# Nanobody substitutions against a Pseudoalteromonas transcriptional antiterminator

Target, a transcriptional antiterminator from Pseudoalteromonas: MTKRISCDLHDYFEIVCMRQSNIRITIKDKITYQGKAVDLKTHRGVEWLEVQLTDGEIKRINIAEVITLSACDNNPASHNFDIKL

Starting nanobody, numbered sequentially along the chain: QVQLVESGGSLVQPGGSLRLSCAASGRTSYVIVMGWFRQAPGKEREFVAAINRLRGRTNYADSAKGRFTLSRDNTKNTVYLQMNSLKPDDTAVYYCAADSRIYLSEVAEDYDYWGQGTQVTVSS

Predicted structure:
């Protein structure tokens, strides 16, 4: 059973997909991915954030394992955020 | 470029009801929280209510609790303020506001986008 994310903080995953933001995301063991948030999908009860990396590969990240999420390319920049989960 | 257009302001008798609407257009992915503020003559703009469009959570000022209900229709990018049991001191210009963050702020300066306002007058 994966960790549940608070309802308020789950909104940020929806927001980055709505905006197709370039994000930096850190999961357990300090592994970091950077790319464009493209979709949030549920498969067998697990929510996966799909991130398109700079090489075009789609990385699927279990959002329950995310420690930090950053969006730094919003226009205007005042809409940027950096969230610890 | 977010535009907010209010409608529904009117003259009503005390005890009456009125439904305000606010429709958002443009970059609606930046419209996460929508809220209502009001300004009566000679008074500062005051918070009425706010709603998070993603989850529908709401925050109401004490003056609105029990009388006003805020709801949303995300297919139309619209929020509604149902105002019941209206009193003369509810008379004000009602402004729709929107913000790109998730917090249901009561502080007008936290909202990036504003409508032009709609007049509500409660008088016998």
């Amino acid at each position: 059973m994966t960790k549940r994310i608070s309802c308020d903080l789950h909104d940020y995953f929806e927001i980055v997909c709505m905006r197709q933001s370039n994000i930096r995301i850190t999961i357990k063991d300090k592994i970091t991915y950077q790319g464009k948030a493209v979709d949030l999908k549920t498969h067998r009860g697990v929510e996966w954030l799909e991130v398109q990396l700079t090489d075009g590969e789609i990385k699927r990240i279990n959002i329950a394992e995310v420690i930090t999420l950053s969006a730094c390319d919003n226009n205007p920049a005042s809409h940027n955020f950096d969230i610890k989960l | 470029q977010v535009q907010l257009v209010e409608s529904g302001g009117s003259l009503v008798q005390p005890g009456g009801s009125l439904r305000l609407s606010c429709a958002a257009s443009g970059r609606t992915s930046y419209v996460i929280v929508m809220g209502w503020f009001r300004q009566a003559p000679g008074k500062e703009r005051e918070f009425v209510a706010a709603i998070n469009r993603l989850r529908g959570r709401t925050n109401y000022a004490d003056s609105a609790k029990g009388r006003f209900t805020l709801s949303r229709d995300n297919t139309k990018n619209t929020v509604y303020l149902q105002m019941n049991s209206l009193k003369p001191d509810d008379t004000a210009v009602y402004y729709c506001a929107a913000d790109s963050r998730i917090y249901l702020s009561e502080v007008a300066e936290d909202y990036d986008y504003w409508g032009q306002g709609t007049q509500v007058t409660v008088s016998s």

All structures and binding effects described here were predicted by computation, not measured.

## Trial 1: R27E and R55Y

R27E reversed a charge in CDR1, and R55Y put an aromatic ring in CDR2. The starting nanobody could not be placed reliably on the target, so neither arginine had known contacts. The variant was inferior by the score and was dropped. Its placement was also uncertain, leaving the result unexplained.

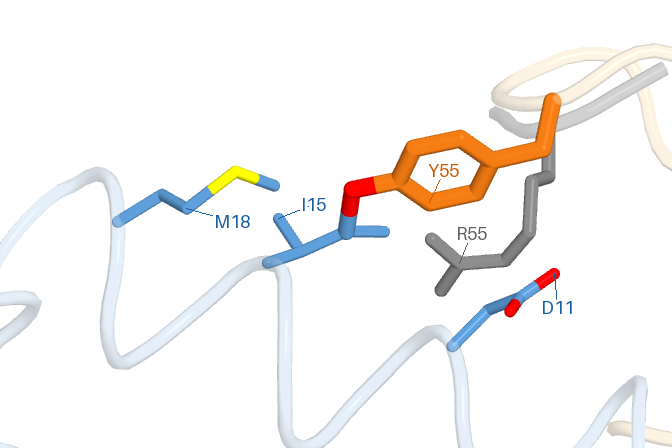
R55Y near target D11, I15 and M18, with the old binder laid onto the new pose, the old side chain gray, the new one orange and target residues blue. Dashes in these pictures mark polar contacts in a single prediction; a bond that most other predictions lack is treated as absent in the text.

## Trial 2: S29L

A hydrophobic leucine replaced CDR1 serine S29, whose contacts were likewise unknown. Predicted affinity fell, and the starting sequence remained the working design. There was still no dependable complex to suggest why.

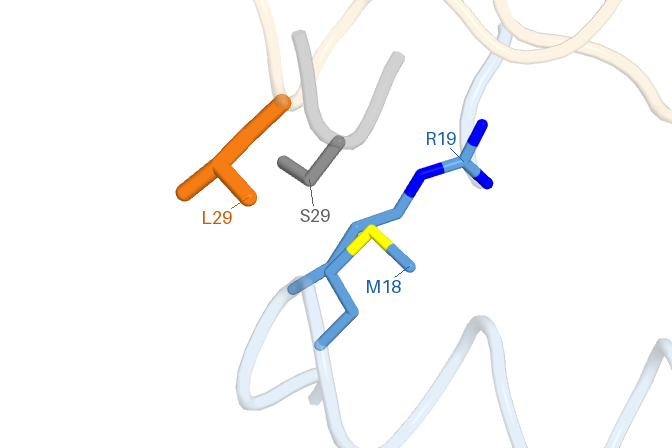
S29L with target M18 and R19.

## Trial 3: I102P

Proline replaced I102 in CDR3, another residue with no established partners. The substitution was predicted to be helpful and was carried forward. The nanobody now had a defined site, with P102 against target D8, D11, Y12 and I15. Proline restricts the backbone, so it may have held the loop in a shape that fitted this helical surface.

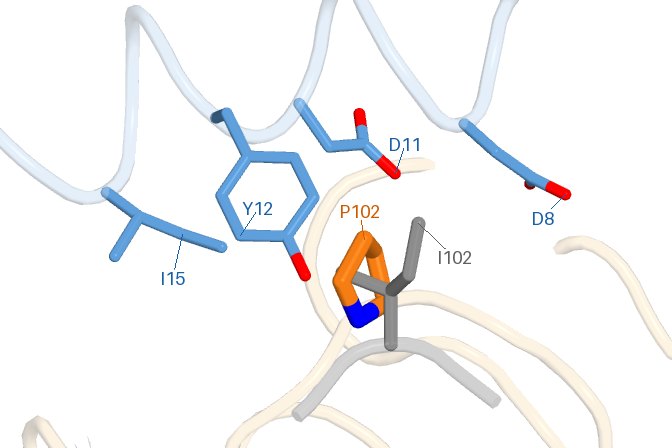
I102P with target D8, D11, Y12 and I15.

## Trial 4: Y30D, V31Y and V107I

In CDR1, Y30 had rested against target R19, N74 and H79 and hydrogen-bonded to N74. Neither V31 beside it nor V107 in CDR3 had a consistent partner. The triple variant was expected to be a stronger binder and became the working design.

D30 hydrogen-bonded to target H79, while Y31 and I107 made no lasting contact. Binder R27, S29 and L54 gained packing on target H79, R19 and E14, respectively. Binder R27 and S100 lost hydrogen bonds, and R55 left target H10. CDR1 may have settled more favorably, but this trial could not apportion the credit.

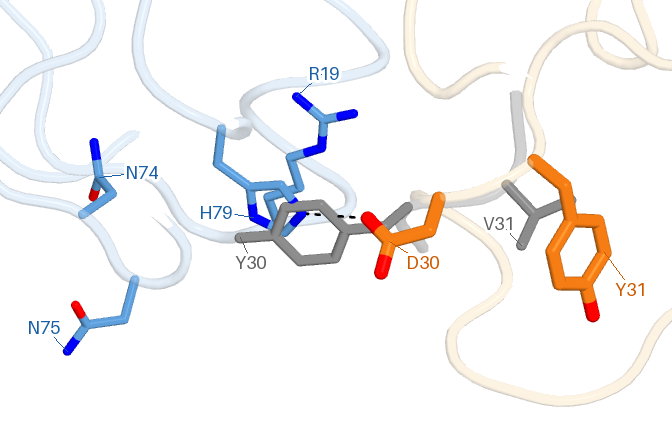
Y30D and V31Y with target R19, N74, N75 and H79.

## Trial 5: S29L

Binder S29 now lay against target M18 and R19, with a backbone hydrogen bond to R19. Changing it to leucine lowered predicted affinity sharply, so serine stayed. The variant could not be positioned reliably, perhaps because the larger side chain crowded this close approach to the helix.

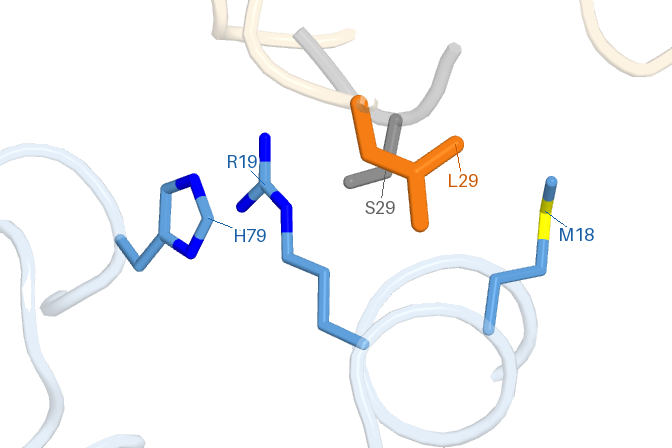
S29L with target M18, R19 and H79.

## Trial 6: D30Y

This substitution restored tyrosine where binder D30 hydrogen-bonded to target H79. It was predicted to be harmful and was not kept. Y30 packed on target P76 and H79, but binder R27 lost its packing on H79, and S29 its packing on M18 and R19. The ring probably displaced its neighbors, suggesting that Y30D had contributed to the earlier gain.

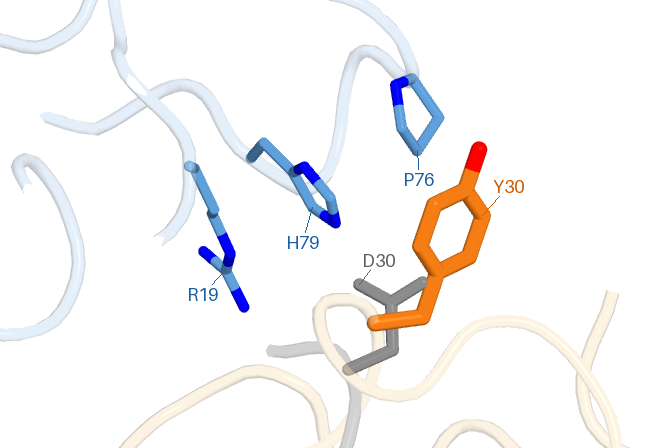
D30Y with target R19, P76 and H79.

## Trial 7: Y103I

In CDR3, Y103 leaned on target D8, L9 and Y12. With isoleucine there, the nanobody was expected to be a much weaker binder, and tyrosine was retained. No credible placement emerged, which suggested that this binding arrangement relied on the broad aromatic ring.

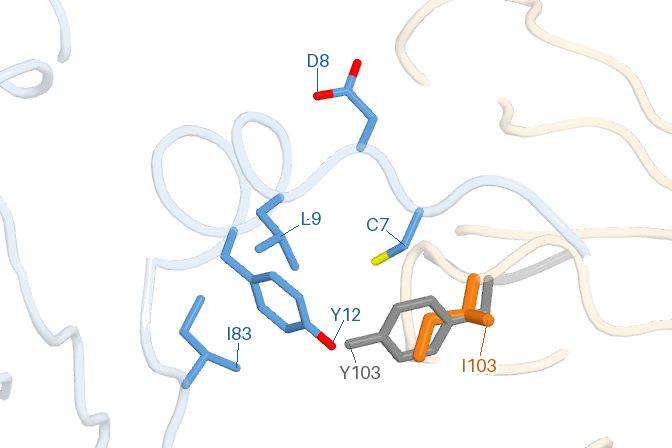
Y103I with target C7, D8, L9, Y12 and I83.

## Trial 8: S29L, I32V and Y103I

I32V shortened a CDR1 side chain that touched target I15 and M18. It accompanied substitutions at binder S29, which met target M18 and R19, and Y103, which met D8, L9 and Y12. The combination was far inferior by the score and was discarded. Its binding site was uncertain, and because S29L and Y103I had each been damaging alone, the effect of I32V could not be read.

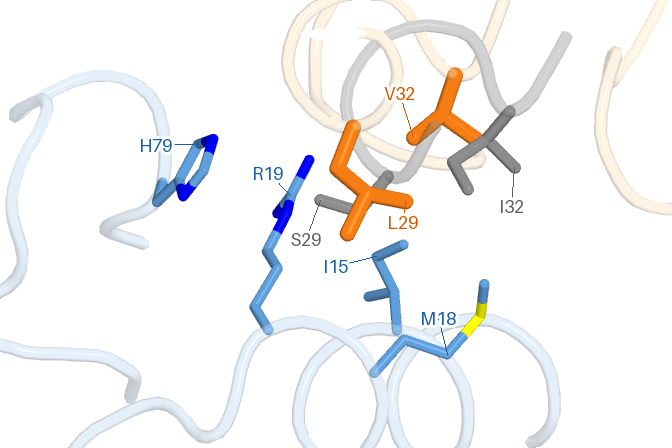
S29L and I32V with target I15, M18, R19 and H79.

## Trial 9: L54Y

CDR2 residue L54 sat along the target helix, against D11, E14, I15 and M18. Predicted affinity fell steeply with tyrosine, and the working design kept leucine. The complex was no longer well defined. A rigid, hydroxyl-bearing ring was probably a poor fit where a smaller aliphatic side chain had nestled.

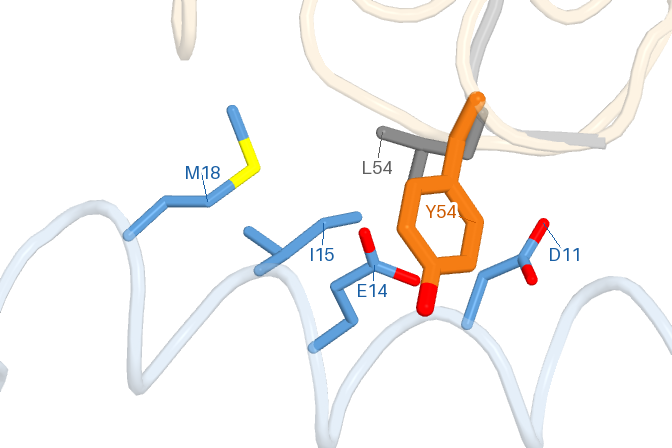
L54Y with target D11, E14, I15 and M18, the variant laid onto the earlier design's pose.

## Trial 10: S29L and Y103I

This pair replaced the serine beside target M18 and R19 and the tyrosine on target D8, L9 and Y12. It was predicted to be very harmful and was set aside. The nanobody again lacked a trustworthy placement, so neither substitution appeared to compensate for the other.

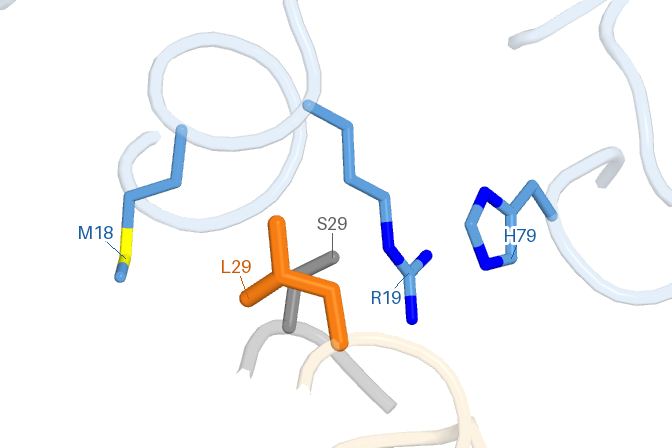
S29L with target M18, R19 and H79.

## Trial 11: N52A and E106G

N52 in CDR2 had hydrogen-bonded to target D11, while E106 in CDR3 had no regular partner. With both side chains trimmed, predicted affinity rose, and the variant became the working design.

The nanobody shifted on the target. A52 packed on target C7, and G106 formed a backbone-to-backbone hydrogen bond with target K3. Binder R55 gained packing on target D8 and H10 and a backbone hydrogen bond to D11. Binder R57 lost its salt bridge to target D8, R27 left H79, and L54 left E14. Smaller residues may have allowed a closer approach to the target's N-terminal segment, though their separate effects were unknown.

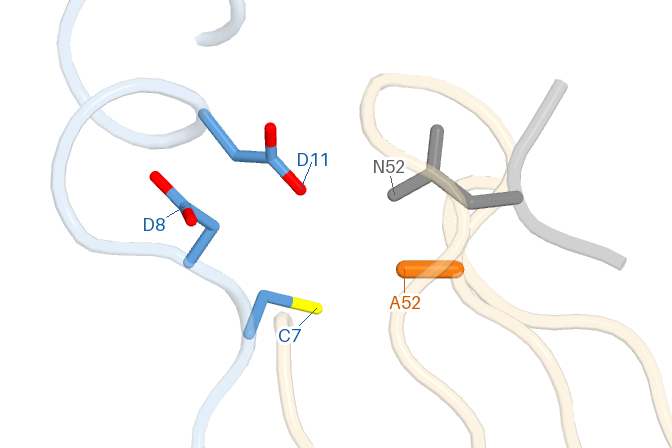
N52A with target C7, D8 and D11.

## Trial 12: Y103I

After the shift, binder Y103 packed only on target S6. Its replacement by isoleucine was superior by the score and was adopted. I103 touched target R4 as well as S6, although binder R55 lost its backbone hydrogen bond to target D11.

The same substitution had been very harmful in trial 7. The likely difference was its surroundings: the ring no longer lay on target L9 and Y12, and a β-branched side chain suited the strand it now faced.

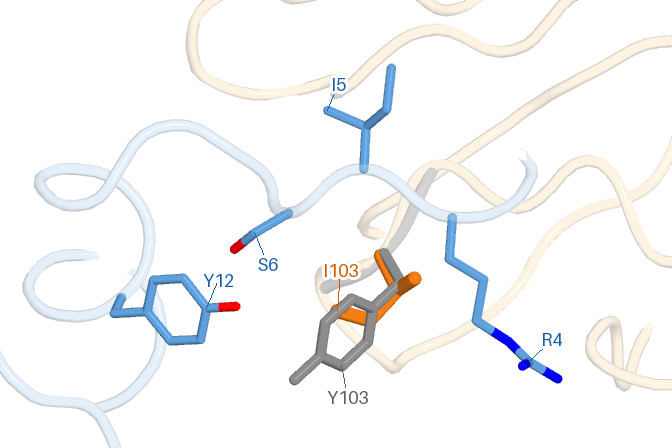
Y103I with target R4, I5, S6 and Y12.

## Trial 13: G106Y

Binder G106 held target K3 through a hydrogen bond between their backbones. The tyrosine variant was expected to be a weaker binder, so glycine remained. Y106 preserved that bond and added packing on K3, and binder D30 bonded to target H79. These contacts did not explain the decline, though the loop may have needed glycine's backbone freedom.

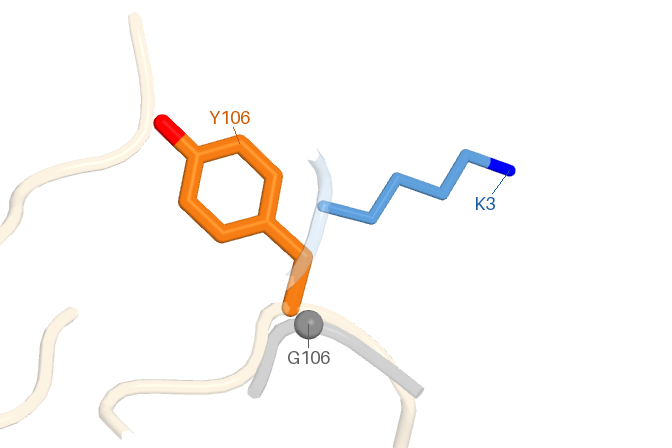
G106Y with target K3.

## Trial 14: D110G

In CDR3, D110 formed a salt bridge with target R4. Glycine caused a large fall in predicted affinity and was not carried forward. The bridge disappeared, along with binder I107's packing on target K3 and R4 and binder R57's hydrogen bond to the target S6 backbone. Binder D30 bonded to target H79, but the charge pair had apparently been anchoring a wider stretch of the interface.

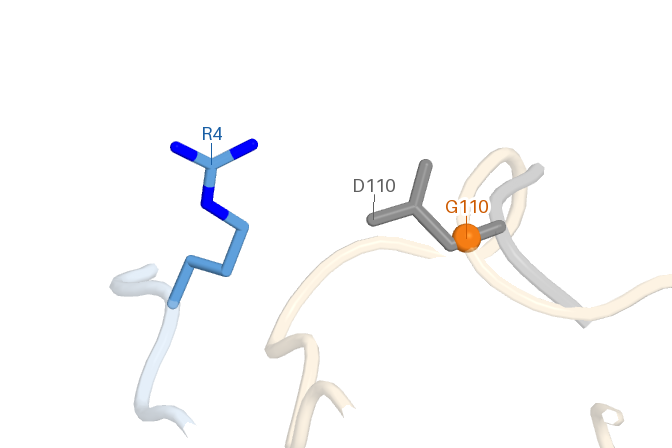
D110G with target R4.

## Trial 15: V33I, R57Y and I107D

V33 in CDR1 only grazed target C7. R57 in CDR2 lay across target I5, C7 and D8 and hydrogen-bonded to the S6 backbone, while I107 in CDR3 covered K3 and R4. The variant was far inferior by the score and was dropped.

I33 still only brushed C7, Y57 lost the contacts with I5 and S6, and D107 traded its packing for a salt bridge to R4. Binder A52 and R101 lost packing, and P102 lost a backbone hydrogen bond to target Y12. The new bridge and extra CDR1 contacts seemingly could not offset this loosening, but no one substitution could be blamed.

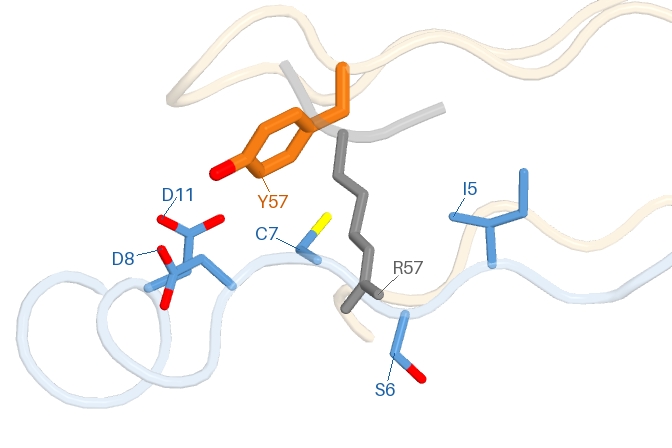
R57Y with target I5, S6, C7, D8 and D11.

## Trial 16: R57F and G106N

These substitutions changed binder R57, which spanned target I5 to D8, and G106, which bonded to the target K3 backbone. Together they were predicted to be harmful, and neither was kept.

F57 retained only the packing on I5. N106 kept the backbone bond and added contacts with target M1, T2 and K3, while binder R55 gained a salt bridge to target D8. However, binder I107 lost its packing, and binder K65 came near the similarly charged target K3. Either substitution could have caused the decline.

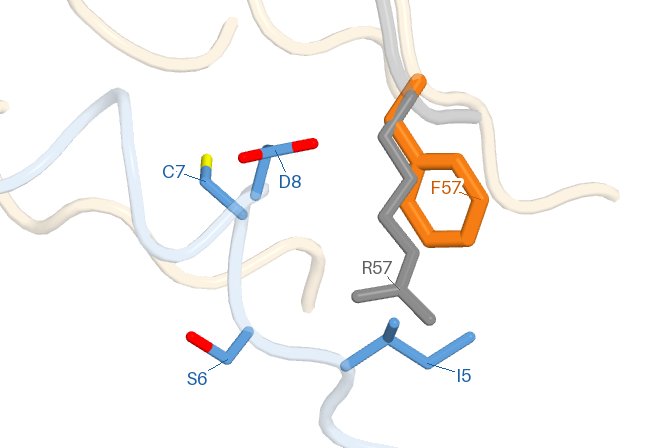
R57F with target I5, S6, C7 and D8.

## Trial 17: T28I

T28 in CDR1 made only glancing contact with target M18. Isoleucine was predicted to be harmless but no real gain, so the working design stood. I28 remained just as peripheral, which probably explained the tolerance, although binder S29 and D30 picked up contacts with target R19 and H79.

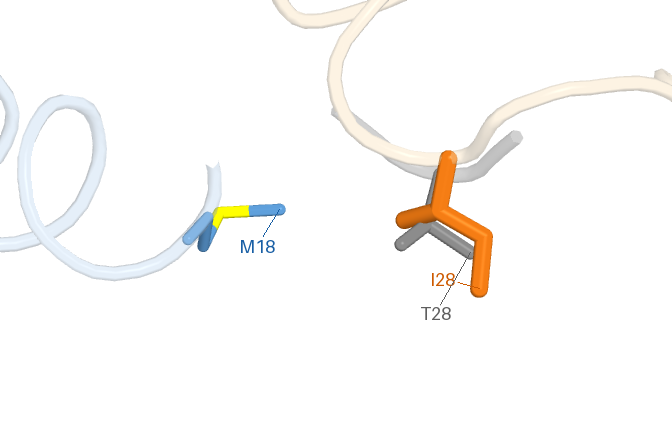
T28I with target M18.

## The resulting design

The best design came from trial 12 and carried Y30D, V31Y, N52A, I102P, Y103I, E106G and V107I. It was expected to be a far stronger binder than the starting nanobody, and its interface was predicted with confidence.

Final sequence: QVQLVESGGSLVQPGGSLRLSCAASGRTSDYIVMGWFRQAPGKEREFVAAIARLRGRTNYADSAKGRFTLSRDNTKNTVYLQMNSLKPDDTAVYYCAADSRPILSGIAEDYDYWGQGTQVTVSS

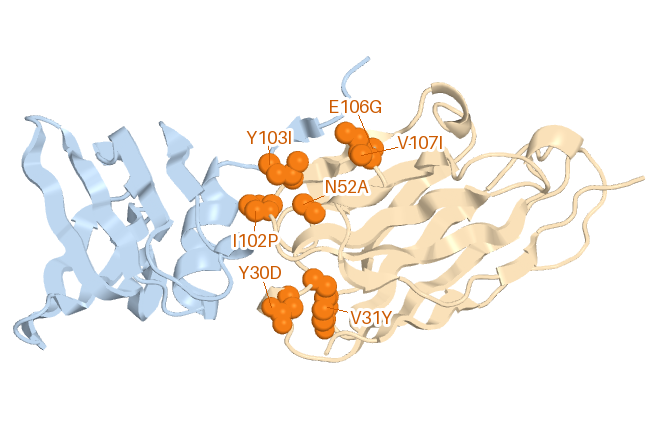
The whole final complex, with the target pale blue, the binder pale orange and side chains that differ from the start as orange spheres.

## What the predictions favor against this target

The predictions favored a CDR3 running along the target's N-terminal segment, with the backbones of binder P102, L104 and G106 bonded to those of target C7, I5 and K3. This arrangement suited proline at 102, glycine at 106, aliphatic side chains at 103, 104 and 107, and an acidic residue at 110 facing target R4. In CDR2, a small A52 met target C7, and R55 and R57 lay against the acidic D8, with R57 also bonding to the S6 backbone.

On the target helix, binder I32 and L54 supplied aliphatic cover for I15 and M18, while the backbones of S29 and S100 bonded to R19. Some of these residues, including L104 and S100, were never varied, so their roles rested on modelled contacts alone.

The predictions argued against removing D110, and against extra bulk at binder positions 29, 30, 54 and 106. Aromatics at 57 were also disfavored, though only tried alongside other substitutions. Added contacts did not guarantee higher predicted affinity, and position 103 showed that a substitution can be worth retesting once the binder has shifted.